Student: The target is a DUF211 domain-containing protein from Thermoprotei: MIKRLVLDVLIPIKGPSIVDIAENLSRVKGVNAVNITVKEVDVETQNIIVVIEGENIDFGETRVLIEELGGVIHSVDQVVAGKKIVEVPREIYEEL

The starting nanobody, numbered sequentially, is: EVQLVESGGGLVQAGGSLRLSCVASGIIVEDSALAWYRQPPGNERDWVATIGTERTFYADSVKGRFTVSRDNAKNTLYLQMNSLEPEDTATYYCWDQRNKIWGQGTLVTVSS

Co-folded model of the target and the binder:
Amino acid sequence: MIKRLVLDVLIPIKGPSIVDIAENLSRVKGVNAVNITVKEVDVETQNIIVVIEGENIDFGETRVLIEELGGVIHSVDQVVAGKKIVEVPREIYEEL
Amino acid sequence: EVQLVESGGGLVQAGGSLRLSCVASGIIVEDSALAWYRQPPGNERDWVATIGTERTFYADSVKGRFTVSRDNAKNTLYLQMNSLEPEDTATYYCWDQRNKIWGQGTLVTVSS
Repeated sequence: MIKRLVLDVLIPIKGPSIVDIAENLSRVKGVNAVNITVKEVDVETQNIIVVIEGENIDFGETRVLIEELGGVIHSVDQVVAGKKIVEVPREIYEEL
Repeated sequence: EVQLVESGGGLVQAGGSLRLSCVASGIIVEDSALAWYRQPPGNERDWVATIGTERTFYADSVKGRFTVSRDNAKNTLYLQMNSLEPEDTATYYCWDQRNKIWGQGTLVTVSS
């Protein structure tokens, strides 16, 4: 059961905003919270980090919704699954 | 090849309604994520609405007033625009997300 996804996503400047994306992702079944942070802005695109937390998050539905709103998932940077959240130990985190 | 042709634009008074059509060829509208954008005079193109496989999405400025839909038999995307305001004046474009194809646009003018 997926409890957290951290996605590196590319979106076009001229399209649905990070506000539109966050609001729509927050309404997906199993999603409790969404955080979207802009990492980098280029002339035509934005690189954003999408953090989704919840219970039984459906990765497929999340991917489809992001893609329909114009996003391209560049990478899946973190997945937390199971009965509880396990955080990355400090030593490993600082090397990431 | 993929083509999108918009129609239904025209002059309408504030408070009025229009329905825009986007006839597609080279793709199946039922299976596609398609969107409406608009370009106000002298401004950049803005997102209006998207119809995905299971949901529709709307920009805040048009929520409750505009409805996107499709007619699969006619391979056509629609934009029903109600309670039109002068700020809705723009050239409206259909957009195919996958193929990165724009239509030619249809002009909507809302007079006060």

All structures and binding effects here are computed predictions, not measurements.

The first step is R55V in the binder's CDR2, where arginine forms a salt bridge with the target's E61 and rests against L65. What happens?

Tutor: Predicted affinity is lower, and the nanobody has no dependable placement on the target. Valine is short and uncharged, so losing the link to E61 may be part of the cause.

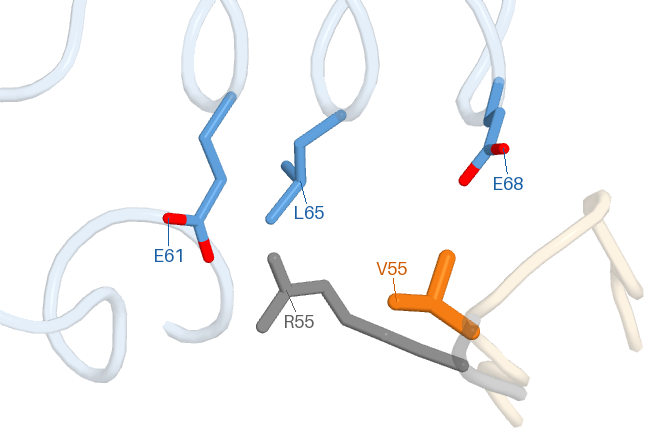
R55V overlaid on the earlier pose near E61, L65 and E68, with the old side chain gray, the new one orange and target residues blue. The close-ups each come from a single predicted structure, whose polar contacts are dashed; the text goes by what most predictions agree on, which may be fewer bonds.

Student: What about T50Y, also in CDR2? The threonine only grazes the target's E68.

Tutor: That replacement is predicted to destabilize the complex greatly, leaving the binding position uncertain. A light contact need not mean spare room, and the aromatic ring may be too bulky here.

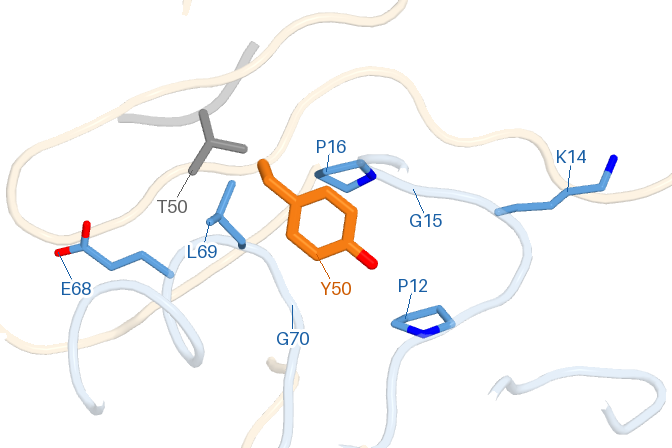
T50Y with the target's P16, E68 and L69.

Student: In CDR3, Q97 hydrogen-bonds to the backbone of the target's E67 and lies against G70. How does Q97M fare?

Tutor: It ranks far worse, with no reliable binding arrangement. Methionine is similar in size but lacks the polar amide, which suggests that a greasy side chain is a poor match for this stretch of target backbone.

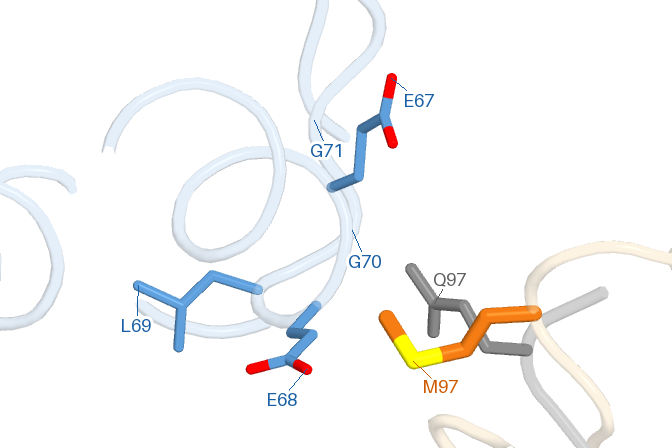
Q97M with the target's E67 and G70.

Student: Suppose R55N replaces the arginine that meets the target's E61 and L65.

Tutor: The modelled interaction gets weaker. N55 hydrogen-bonds to the target's E68, including through backbone. The binder's E54 gains a backbone bond to E68 and contact with V64, and its W47 reaches L69, while its E44 stops packing against K14. The new contacts apparently cannot make up for what arginine supplied.

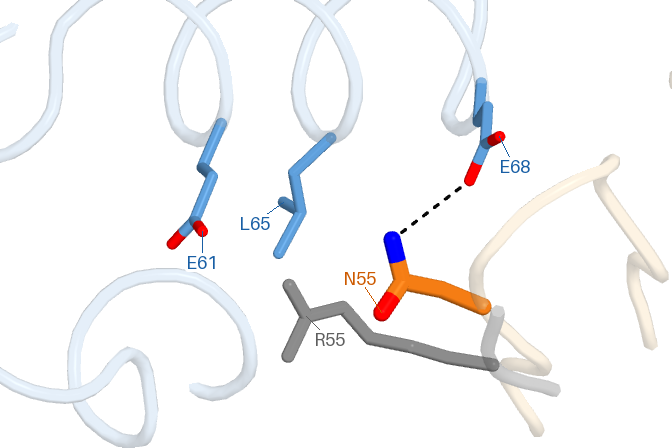
R55N with the target's E61, L65 and E68.

Student: And Q97K, in place of the glutamine that touches the target's E67 backbone and G70?

Tutor: Predicted affinity decreases sharply, and no convincing pose emerges. Lysine might seem suited to an acidic helix, but its charged tip may fit poorly beside the backbone at the helix's end.

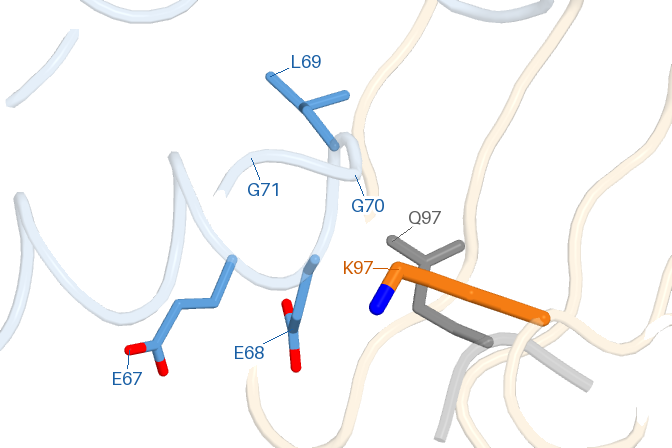
Q97K with the target's E67, E68 and G70.

Student: T53 in CDR2 hydrogen-bonds to the target's E68 through both backbone and side chain. What does T53I do?

Tutor: It ranks worse than the baseline. I53 keeps the backbone bond but has no hydroxyl to offer E68. That loss probably outweighs two gains: a backbone bond from the binder's E54 to E68, and packing of its Y37 against the target's K14.

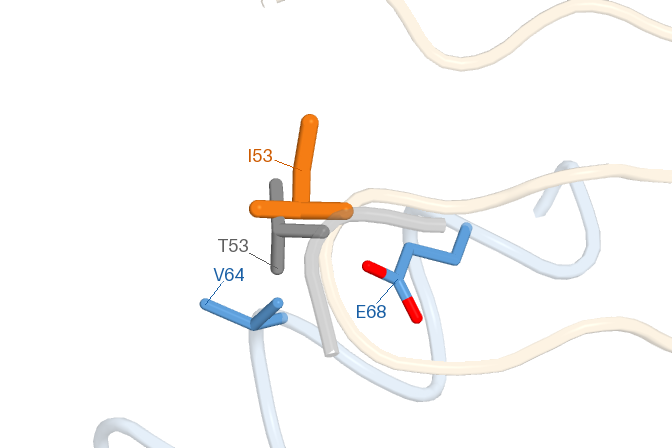
T53I with the target's V64 and E68.

Student: Next is Y58R, at a CDR2 tyrosine that just brushes the target's D20.

Tutor: Predicted affinity is essentially unchanged, so the baseline stays. R58 finds no lasting partner, and the binder's E44 loses its packing against K14. This side chain seems too peripheral to matter much.

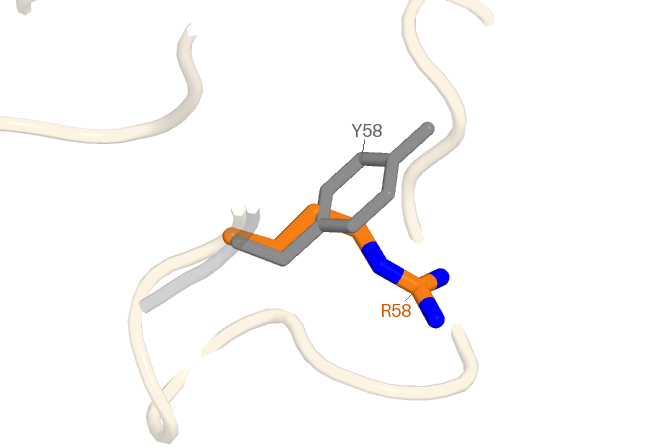
Y58R, with no target residue close enough to be drawn.

Student: G52 in CDR2 makes only faint contact with the target's E68. How about G52D?

Tutor: The modelled interaction gets much weaker, and the nanobody's placement becomes unreliable. Aspartate adds bulk where there was no side chain and brings a negative charge near E68. Either could be responsible.

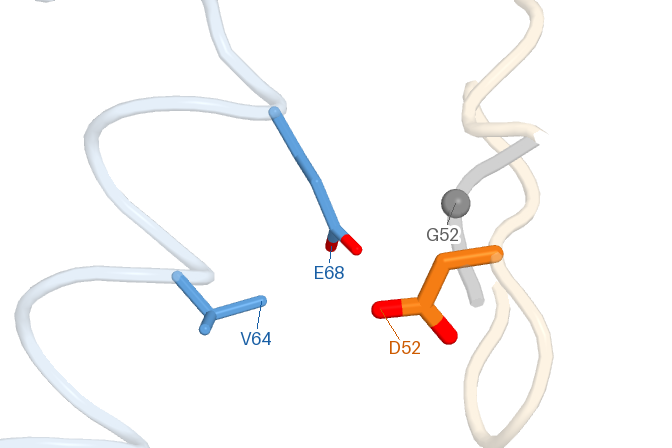
G52D with the target's V64 and E68.

Student: What comes of Q97E, at the glutamine that bonds to the target's E67 backbone and sits on G70?

Tutor: It is predicted to stabilize the complex, and E97 enters the baseline. It still sits on G70, but the hydrogen bond is gone, as is the packing of the binder's E44 against K14. The contacts do not explain the gain. Glutamate does preserve glutamine's shape and polar end, so those may matter more than that particular bond.

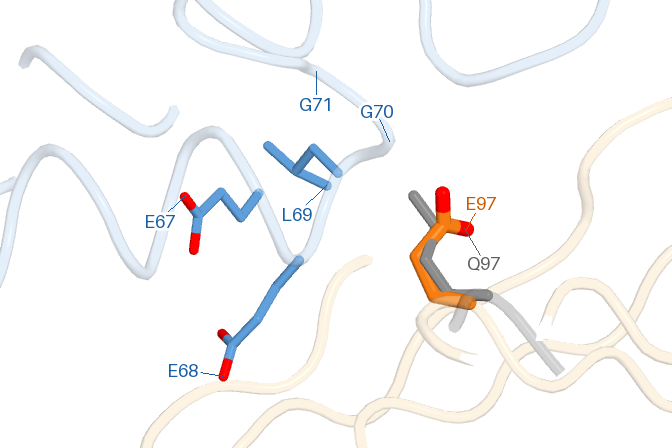
Q97E with the target's E67 and G70.

Student: In this baseline, R55 still forms its salt bridge with the target's E61. What about R55K?

Tutor: Predicted affinity is much lower. K55 keeps that bridge, although the one between the binder's E44 and the target's K14 disappears. Positive charge alone seems insufficient, and arginine's longer reach and broad, flat tip may help set the binder's orientation.

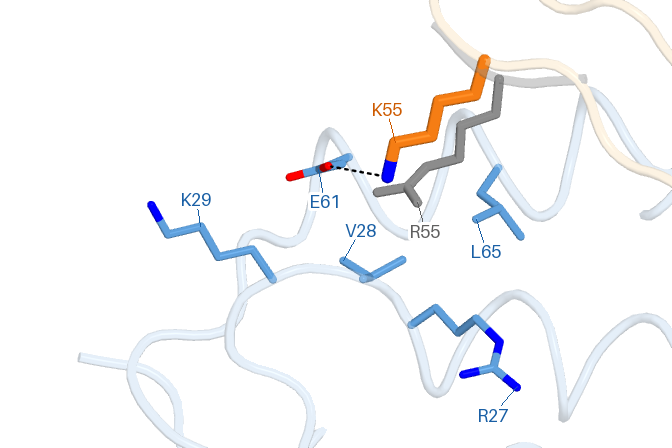
R55K with the target's V28, E61 and L65.

Student: How does T53Y compare, given threonine's backbone and side-chain bonds to the target's E68?

Tutor: It is predicted to destabilize the complex. Y53 lies against V64 and E68 and retains only the backbone bond. Elsewhere, the binder's F57 reaches E68 and its K63 forms a salt bridge with E23. As with isoleucine, extra contacts seem not to replace a small, well-placed hydroxyl.

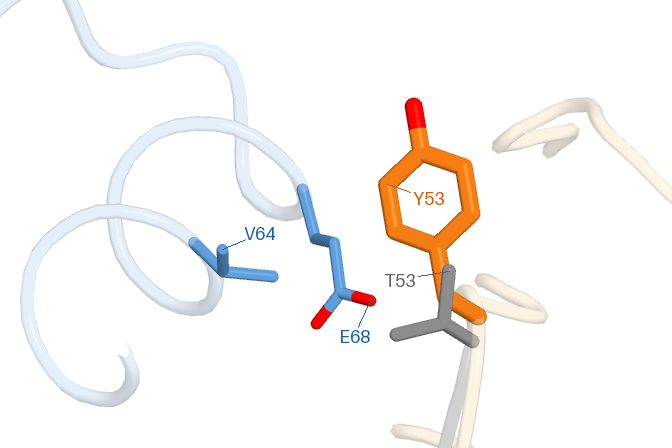
T53Y with the target's V64 and E68.

Student: F57 in CDR2 nestles against the target's N24, L65 and L69. What is the result of F57Y?

Tutor: Predicted affinity increases, and Y57 joins E97 in the baseline. The ring keeps those neighbors and now also packs against E68 and hydrogen-bonds to it, while the binder's W47 gains contact with L69. Tyrosine probably suits this spot because it can cover the leucines and offer a hydroxyl to the glutamate beside them.

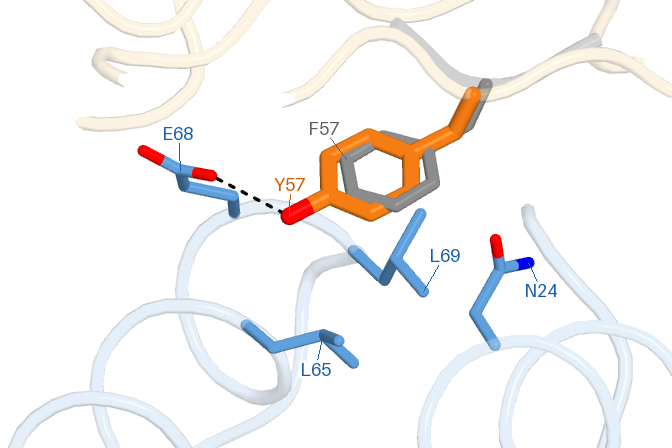
F57Y with the target's N24, L65, E68 and L69.

Student: R55 now touches the target's V28 as well as pairing with E61. What does R55N do in this setting?

Tutor: It ranks far worse. This time asparagine makes no persistent contact with the target, not even with E68. It is presumably too short to reach arginine's partners, and the comparison shows that one replacement can behave differently on different baselines.

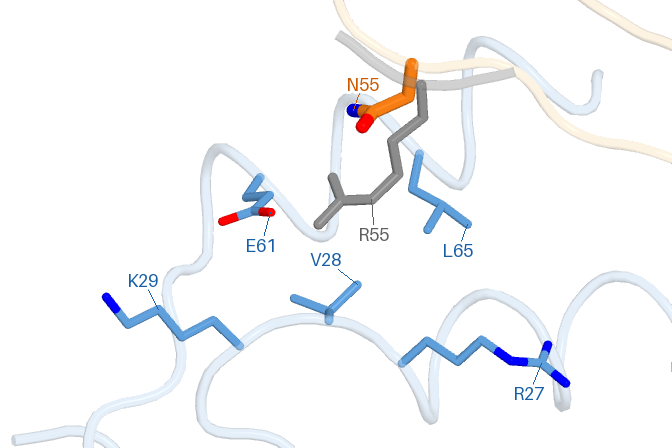
R55N with the target's V28, E61 and L65.

Student: Consider Y57L. The tyrosine contacts the target's N24, L65, E68 and L69, with a hydrogen bond to E68.

Tutor: The modelled interaction weakens greatly. L57 still meets N24, L65 and L69 but loses E68 entirely. The binder's T50 now packs against E68, and its W47 leaves G15. Hydrophobicity alone appears inadequate, so both the ring's breadth and its hydroxyl may count.

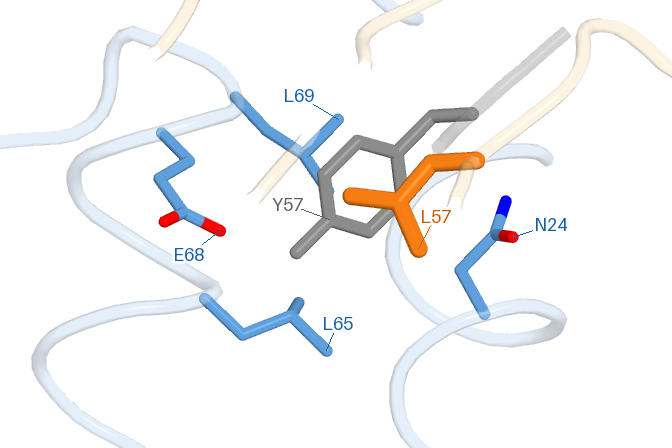
Y57L with the target's N24, L65, E68 and L69.

Student: With E97 and Y57 present, G52 still only skims the target's E68. How does G52D fare here?

Tutor: Predicted affinity again decreases steeply, with no trustworthy pose. The same result on both baselines points to a local problem, probably crowding or repulsion near E68.

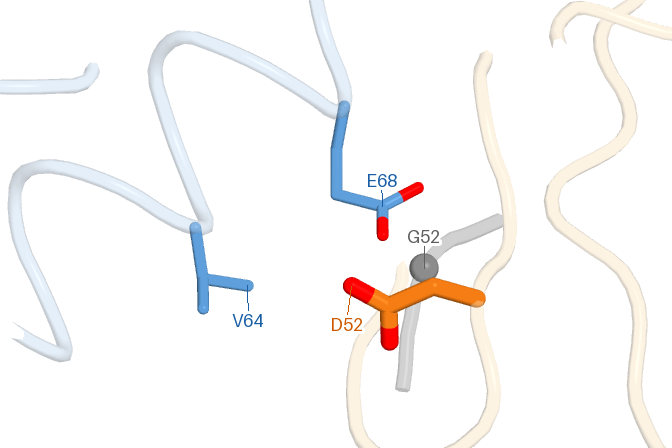
G52D with the target's V64 and E68.

Student: What about T50K, at the threonine that lightly touches the target's E68?

Tutor: This is predicted to destabilize the complex severely, and the binder has no well-defined placement. Lysine could in principle pair with glutamate, but like tyrosine it is much larger than threonine. Limited space would account for both results.

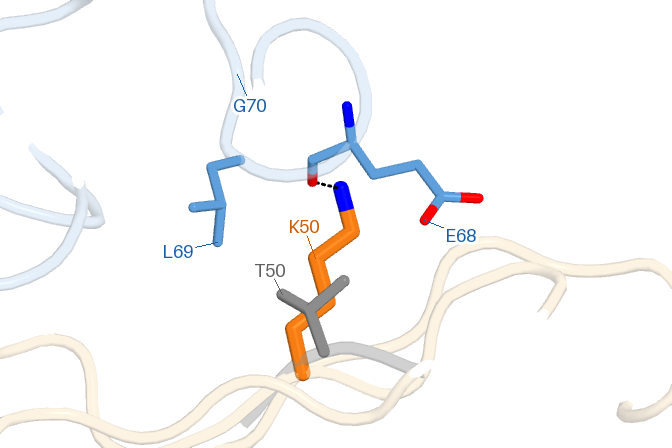
T50K with the target's E68, L69 and G70.

Student: And R55E, reversing the charge of the residue that contacts the target's V28 and E61?

Tutor: Predicted affinity is far lower. E55 holds no stable contact, the binder's W47 loses G15, and its Y57 no longer packs against E68. Repulsion from E61 probably adds to the cost of removing arginine, which every replacement at this position has paid.

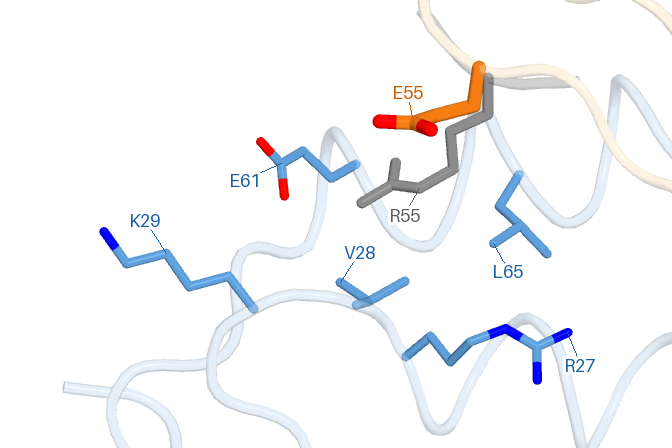
R55E with the target's V28, E61 and L65.

Student: E54 in CDR2 has no consistent contact with the target. What happens with E54K?

Tutor: The modelled interaction gets stronger, and K54 is kept. It has no consistent contact either, so direct pairing does not explain the result. One possibility is longer-range electrostatics, since the loop trades a negative charge for a positive one near the target's E61, E67 and E68.

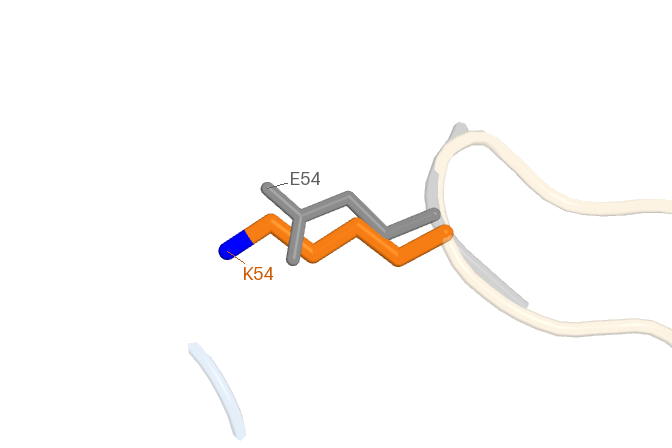
E54K, with no target residue close enough to be drawn.

Student: Which design comes out best overall?

Tutor: The one carrying Q97E, F57Y and E54K. It ranks far better than the start, and its interface is predicted with confidence. Its sequence is: EVQLVESGGGLVQAGGSLRLSCVASGIIVEDSALAWYRQPPGNERDWVATIGTKRTYYADSVKGRFTVSRDNAKNTLYLQMNSLEPEDTATYYCWDERNKIWGQGTLVTVSS

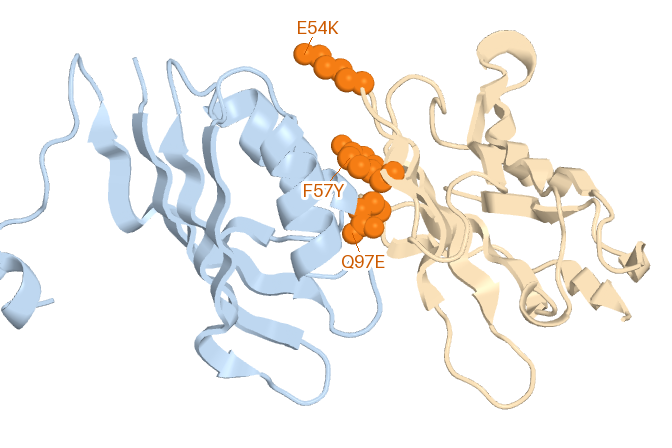
The final complex, with the target pale blue, the binder pale orange and the side chains of K54, Y57 and E97 as orange spheres.

Student: So what does this target want from a binder?

Tutor: The predictions favor a close fit around the target's E68. The binder's A33 rests against it, and T53 and Y57 hydrogen-bond to it. Position 53 does best with its small hydroxyl side chain, and position 57 with an aromatic ring that covers L65 and L69 while presenting a hydroxyl. At 55, arginine pairs with E61 and outranks every alternative, including lysine. Lysine is preferred to glutamate at 54, and glutamate is favored at 97 beside G70, though contacts explain neither preference.

The framework also contributes in the model. W47 spreads over the target's G15, P16, D20 and L69, Y37 meets G15, and E44 and K63 form salt bridges with K14 and E23, respectively. The binder's D60 sits near the like charges of D20 and E23. None of these positions is varied, so their importance is untested.

The predictions argue against bulky residues at 50 or 53, aspartate at 52, leucine at 57, methionine or lysine at 97, and giving up R55. Although the target surface is acidic, they favor added positive charge only selectively, apparently where it leaves the existing fit undisturbed.